Editing a Nanobody Against a Clan AA Aspartic Protease

The target is a clan AA aspartic protease from Bacteroidota, or possibly one domain of it.

Target sequence: MGQVHAEIEIVNGEDVIQAQRGNLDIDEIKRIRITALVDTGAMHLSINENIQEYLQLPVIDSRRFQMANGKAIECLVVFPVTVHFQNRQANCSAVVLPGDAEPLLGVIPMEDMDVLIDPVRQELVVNPKHPDYAMHRI

Starting nanobody (VHH): QVQLQESGGGLVQAGGSLRLSCAASGNISGIRIMGWYRQAPGKEREFVAAIYRSGRAYYADSVKGRFTISRDNAKNTVYLQMNSLKPEDTAVYYCASGSGDYWGQGTQVTVSS

Folding the sequences together gives this model.
């Protein structure tokens, strides 16, 4: 199975909150469109230091994370992050990878957005059983 | 195997300054991020600032522009310069490794109005 990439939008979730409260104009919300590797072996949304600095995402913590090669690395954690894919969105934390590392879209934001990999087309799609909105178990 | 020792806390009037220090010892070669956290009575611990071994620094929004984190790699010491202090900054301040595995004992900072 080949690699699957997706075009997603990463939005500063604190800016979204402040805009909703009338403290920030909608045009001032920091956002960026990126290509992420869809990685069902990863739990989290991962971005890199360059994206974090551009968006000024709020840092809330630092934790140890295990990379695919089994080695541990310390990474900053940012929150809140809003992710958009097509007609879906999620609000989540993100892990800040060193440098300009490739962003990863992990299972937590994928489940929140109710999106999945189409195994035939090898692309990220909204769940075709719920085309108009995400369906979640609560 | 890692020990963190904070110092520099105390009582200060609003608008004043304090400098906290965190000396690290032991097997510290694998630590790439050092951070400061704080906890006020009855509140959850919150992130204040972090610094990479390279010197690149990050701050919570509530302290940006007032606090500066720095490090002296030769002394294995991280500093938190706290300026323009407010009563809301009153808390126990903790130094921690980026992994969350190692924590200092905490140092009290009290800002009176």
């Amino acid at each position: 199975m080949g690699q699957v990439h997706a075009e997603i939008e990463i939005v500063n979730g604190e800016d979204v909150i402040q805009a909703q409260r009338g403290n920030l104009d909608i045009d001032e919300i920091k956002r960026i469109r990126i290509t992420a590797l869809v990685d069902t072996g990863a739990m989290h949304l991962s971005i890199n230091e360059n994206i974090q600095e551009y968006l000024q995402l709020p840092v809330i913590d630092s934790r140890r994370f295990q990379m695919a090669n089994g080695k541990a690395i310390e990474c900053l954690v940012v929150f809140p992050v809003t992710v958009h894919f097509q007609n879906r969105q999620a609000n989540c934390s993100a892990v800040v990878l060193p440098g300009d590392a490739e962003p990863l879209l992990g299972v937590i934001p994928m489940e929140d957005m109710d999106v999945l990999i189409d195994p035939v087309r090898q692309e990220l799609v909204v769940n075709p059983k719920h085309p108009d909105y995400a369906m979640h178990r609560i | 195997q890692v020990q963190l020792q904070e110092s520099g806390g105390g009582l200060v009037q609003a608008g004043g300054s304090l400098r906290l220090s965190c000396a690290a010892s032991g097997n510290i070669s694998g630590i790439r991020i050092m951070g400061w956290y704080r906890q006020a009575p009855g509140k959850e611990r919150e992130f204040v600032a972090a610094i990479y071994r390279s010197g690149r620094a990050y701050y919570a929004d509530s302290v940006k522009g007032r606090f500066t984190i720095s490090r002296d790699n030769a002394k294995n010491t991280v500093y938190l310069q706290m300026n323009s202090l407010k009563p809301e900054d009153t808390a126990v301040y903790y130094c921690a490794s980026g992994s969350g595995d190692y924590w200092g004992q905490g140092t009290q900072v009290t800002v009176s109005s």

The site lies mainly on two target strands, I60 to R64 and I73 to L76, beside a helix bearing E49, Q52 and E53. It mixes charged side chains with nonpolar ones such as V59 and L76. Residues are numbered sequentially along each chain, not by an antibody scheme. All structures and binding outcomes here are computed predictions, not measurements.

Mutant 1. Y52F edits a CDR2 tyrosine that hydrogen-bonds to target E49 and rests against E49 and L76. For predicted binding, the edit is strongly detrimental. No reliable complex emerges. The lost hydroxyl may matter in this starting design, or phenylalanine may simply fit poorly.

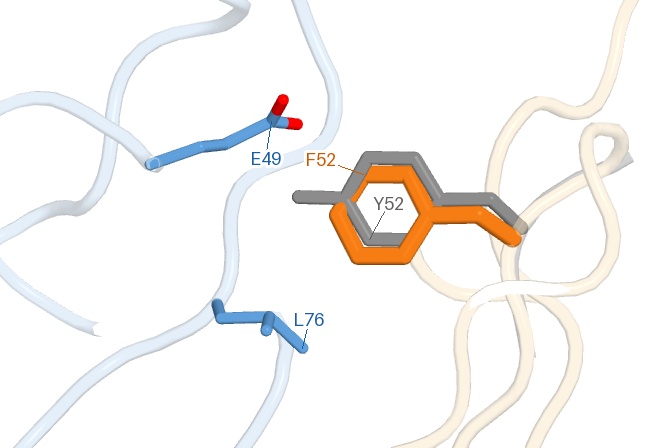
Y52F near target E49 and L76, with the old side chain gray, the new one orange and target residues blue. Dashes in these pictures mark polar contacts in a single prediction; only those that persist from model to model count as bonds in the text.

Mutant 2. I31M+D101S replaces a CDR1 isoleucine that grazes target E74 and a CDR3 aspartate salt-bridged to target R64. Predicted affinity stands far below that of the working design, still the starting sequence. The mutant cannot be placed with confidence. Losing the charge pair is a plausible cause, though neither edit is tested alone.

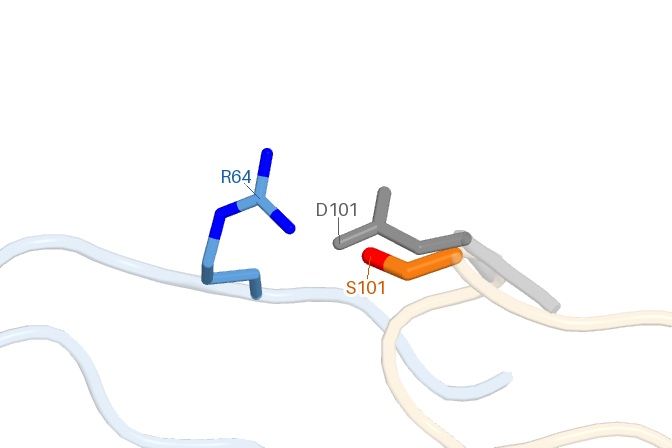
D101S beside target R64, with the mutant laid onto the earlier pose.

Mutant 3. G100Q adds a side chain to a CDR3 glycine that only brushes target S62 and R63. The expected effect on affinity is strongly beneficial, and the mutant becomes the working design. Q100 hydrogen-bonds to target D61 and the backbone of S62, while binder G98 gains a backbone hydrogen bond to target E74. The glutamine amide probably anchors the loop by reaching partners that glycine cannot.

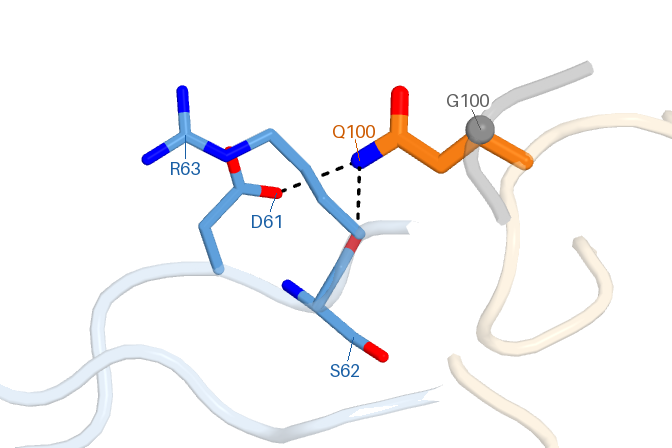
G100Q with target D61, S62 and R63.

Mutant 4. I33A+G98T edits two loops. In CDR1, I33 lies against target E74, C75 and L76, with a backbone hydrogen bond to E74. In CDR3, the G98 backbone bonds to target S62, R63 and E74. The computed verdict is strongly detrimental, and no dependable pose remains. Alanine may leave a gap, threonine may crowd the closely held loop, or both.

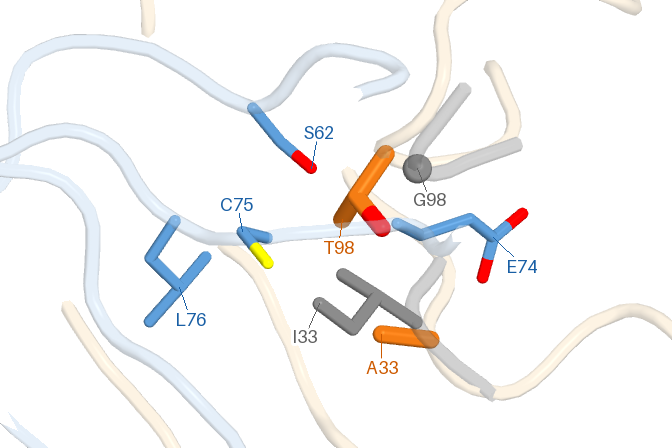
I33A+G98T laid onto the earlier pose, near target S62, E74, C75 and L76.

Mutant 5. R32F+I33Y replaces the same isoleucine and its neighbor R32, which forms a salt bridge with target E49, hydrogen-bonds with E74, and contacts I73 and P98. Set against the working design, this is predicted to be a much weaker binder. Its placement is uncertain. Phenylalanine cannot supply arginine's charge, and the adjacent rings may be too bulky for the strand they face.

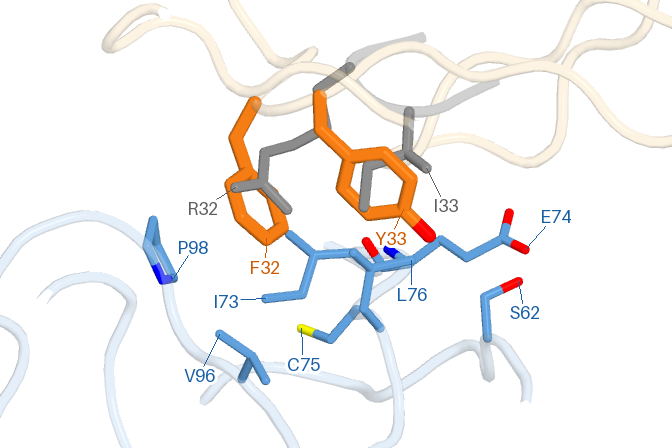
R32F+I33Y with target S62, I73 to L76, V96 and P98.

Mutant 6. I31P+Y58K changes I31, at the fringe of target E74, and CDR2 residue Y58, which covers target Q52, V59 and L76 and hydrogen-bonds to E53. As far as modelled binding goes, the pair is very harmful. No trustworthy contacts can be read. Proline could distort CDR1, while lysine would bring a charge to a largely nonpolar patch.

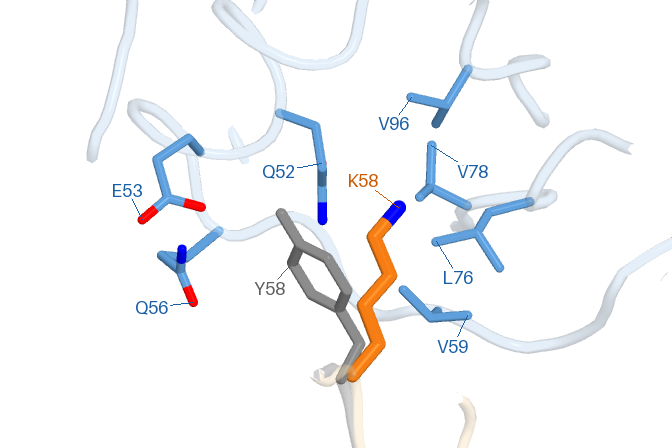
Y58K laid onto the earlier pose, among target residues including Q52, E53, V59 and L76.

Mutant 7. R32Y+D101Q replaces the binder residues that form salt bridges with target E49 and R64, respectively. Expected affinity falls far below that of the working design, with no convincing complex. Both replacements are polar but neutral, which suggests that charge matters at one or both positions.

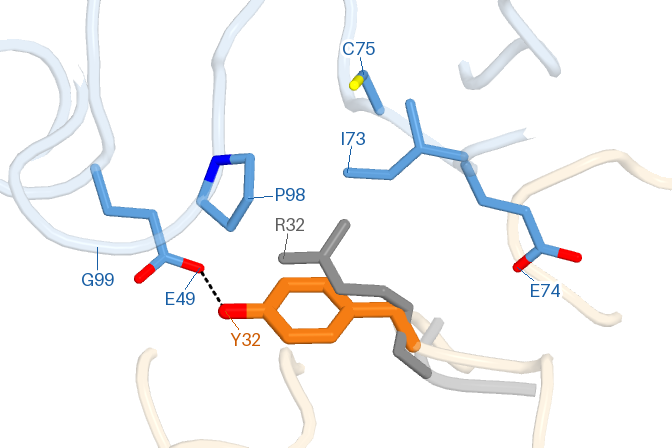
R32Y among target residues including E49, I73, E74 and P98.

Mutant 8. I31N puts a small amide where isoleucine makes glancing contact with target E74. Essentially no effect on affinity is expected, and the edit is not kept. N31 hydrogen-bonds to E74, but that glutamate loses its packing with binder R32 and its bond to the binder G98 backbone. The gain and losses may cancel.

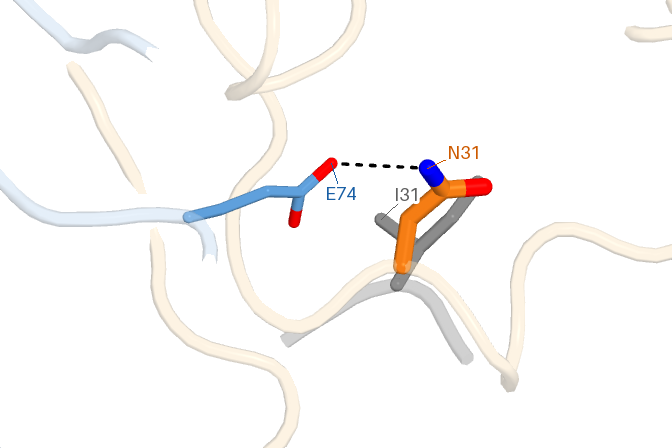
I31N beside target E74.

Mutant 9. Y52S+Q100G shrinks Y52, which now only packs against target E49 and L76, and removes the glutamine bonded to target D61 and S62. The prediction judges this severely detrimental and offers no reliable pose. Undoing the favorable G100Q probably contributes, and serine may be too small to cover L76.

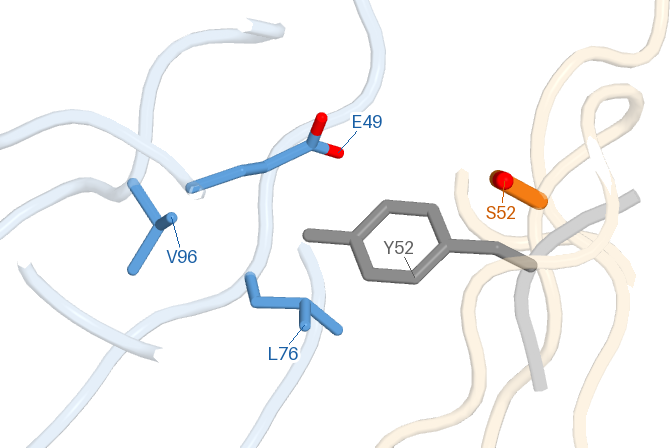
Y52S with target E49, L76 and V96.

Mutant 10. I33T+G98A returns to the isoleucine lying along target E74 to L76 and the glycine bonded to target S62, R63 and E74. Compared with the working design, the mutant is a far weaker binder in the prediction, and its orientation is unresolved. Even these modest changes may cost nonpolar packing at position 33 or backbone freedom at position 98.

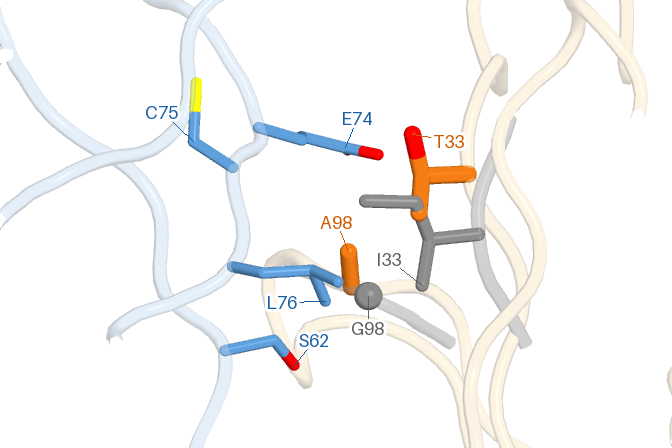
I33T+G98A near target S62, E74, C75 and L76.

Mutant 11. Y52L+Y59S replaces two CDR2 tyrosines: Y52 leans on target E49 and L76, whereas Y59 has no consistent target partner. For predicted binding, the pair is beneficial, and both edits enter the working design. L52 contacts L76, and S59 still makes no lasting contact. Binder I33 gains packing with target S62, while binder R32 loses packing with target I73 and E74. Leucine may suit the nonpolar L76 better than a rigid ring or a small serine does, but the contacts do not clearly explain the gain, and neither edit can take sole credit.

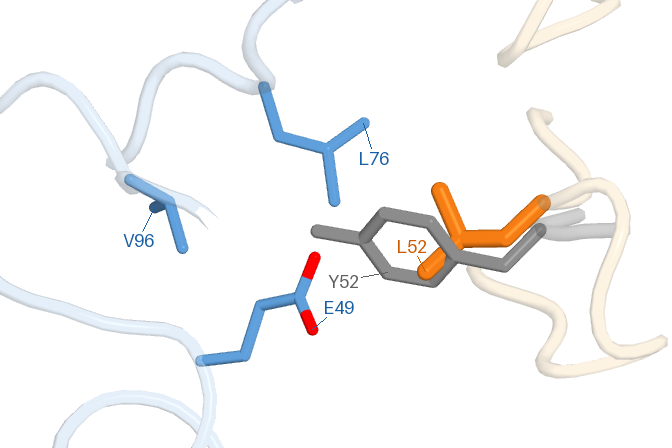
Y52L with target E49, L76 and V96.

Mutant 12. Y58H+S99G edits the tyrosine over target V59 and L76, and a CDR3 serine that touches target R64 and E74 and bonds to E74 through its backbone. Computed affinity stands above that of the working design, so both edits are carried forward. H58 keeps the packing, and G99 keeps only the backbone bond. Binder R32 now packs against target P98, and binder L52 against target E49. The smaller residues may let the loops settle more closely, though their separate roles are unknown.

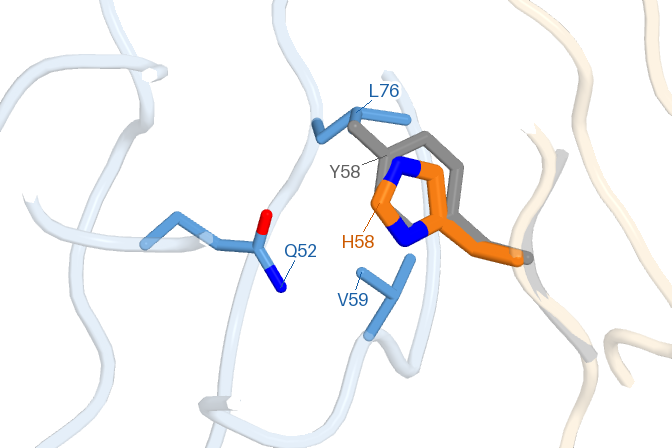
Y58H with target Q52, V59 and L76.

Mutant 13. I33M+R56Y changes I33, now nestled against target S62 and E74 to L76, and CDR2 residue R56, which hydrogen-bonds to the backbone of target E49. The predicted effect on affinity is strongly detrimental. No credible arrangement is found. Flexible methionine may not reproduce isoleucine's branched shape, and tyrosine may suit the acidic helix less well than arginine.

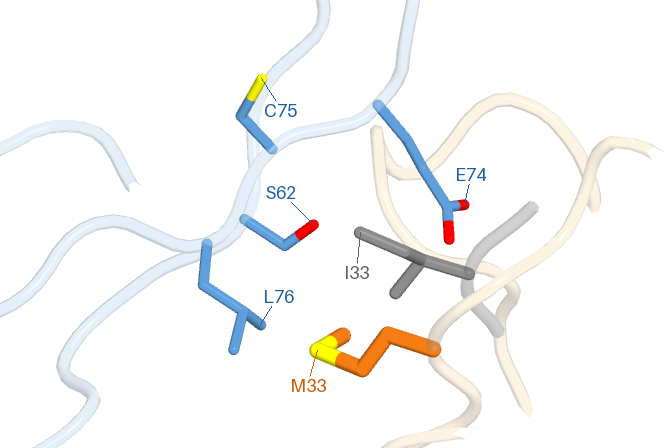
I33M with target S62, E74, C75 and L76.

Mutant 14. G98D alone replaces the glycine whose backbone bonds to target S62, R63 and E74. The modelled verdict is a large loss. D98 retains the backbone bond to E74, but loses those to S62 and R63 and brings its negative charge close to E74. Repulsion probably contributes. Since the mutants carrying threonine or alanine here also fare badly, the position may have little tolerance for any side chain.

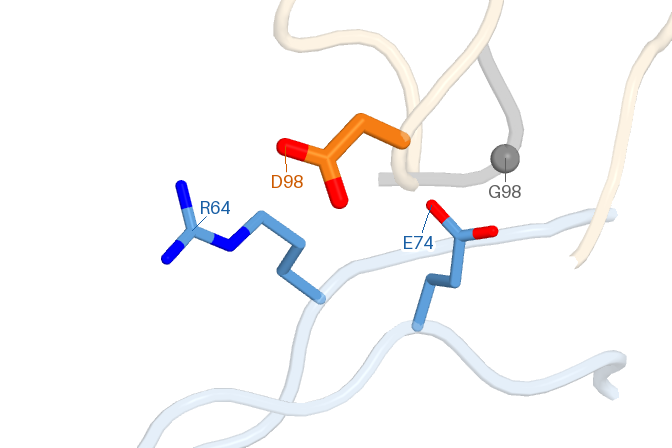
G98D near target R64 and E74, with the old binder laid onto the new pose.

Mutant 15. G99T+D101E enlarges G99, backbone-bonded to target E74, and lengthens the acid paired with target R64. Against the working design, this mutant is expected to bind much more weakly, and it is not kept. T99 touches R64 and E74 but lacks the backbone bond, and E101 finds no stable partner. Binder R32 regains packing with E74, while binder G98 loses its bond to E74 and binder L52 its contact with target E49. The loop seems to need precise geometry, since keeping the charge does not keep the salt bridge.

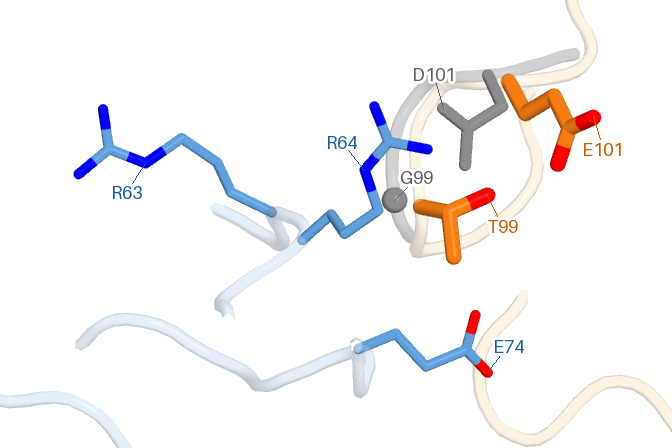
G99T+D101E with target R63, R64 and E74.

The best design overall is mutant 12, which carries Y52L+Y58H+Y59S+S99G+G100Q. It is predicted to bind far better than the starting nanobody, and its interface is modelled with confidence.

Final sequence: QVQLQESGGGLVQAGGSLRLSCAASGNISGIRIMGWYRQAPGKEREFVAAILRSGRAHSADSVKGRFTISRDNAKNTVYLQMNSLKPEDTAVYYCASGGQDYWGQGTQVTVSS

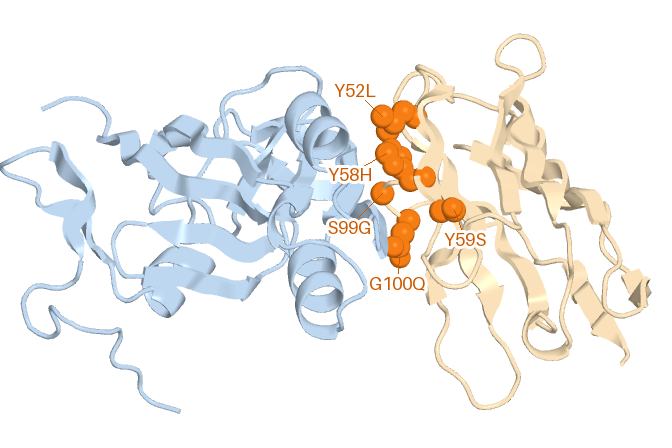
The final complex, with the target pale blue, the binder pale orange and side chains that differ from the start as orange spheres.

The predictions favor a binder whose CDR3 hydrogen-bonds closely to the target strands. This means glycines at binder positions 98 and 99, an aspartate at 101 facing target R64, and a glutamine at 100 reaching target D61 and S62, the only gain traced to a single edit. In CDR1, they favor arginine at 32 for target E49 and E74, and isoleucine at 33 along target E74 to L76. Position 31 accepts asparagine without benefit.

Over target V59 and L76, the favored design uses medium-sized side chains, leucine at 52 and histidine at 58. Binder R56 bonds to the target helix, while framework Y37 and F47 together cover target V59 to D61. The predictions argue against phenylalanine at 52, at least in the starting design, and against an acid at 98. On the less direct evidence of paired edits, they also discourage other side chains at 98, replacing I33, neutralizing R32, R56 or D101, putting lysine at 58, and enlarging positions 99 and 101.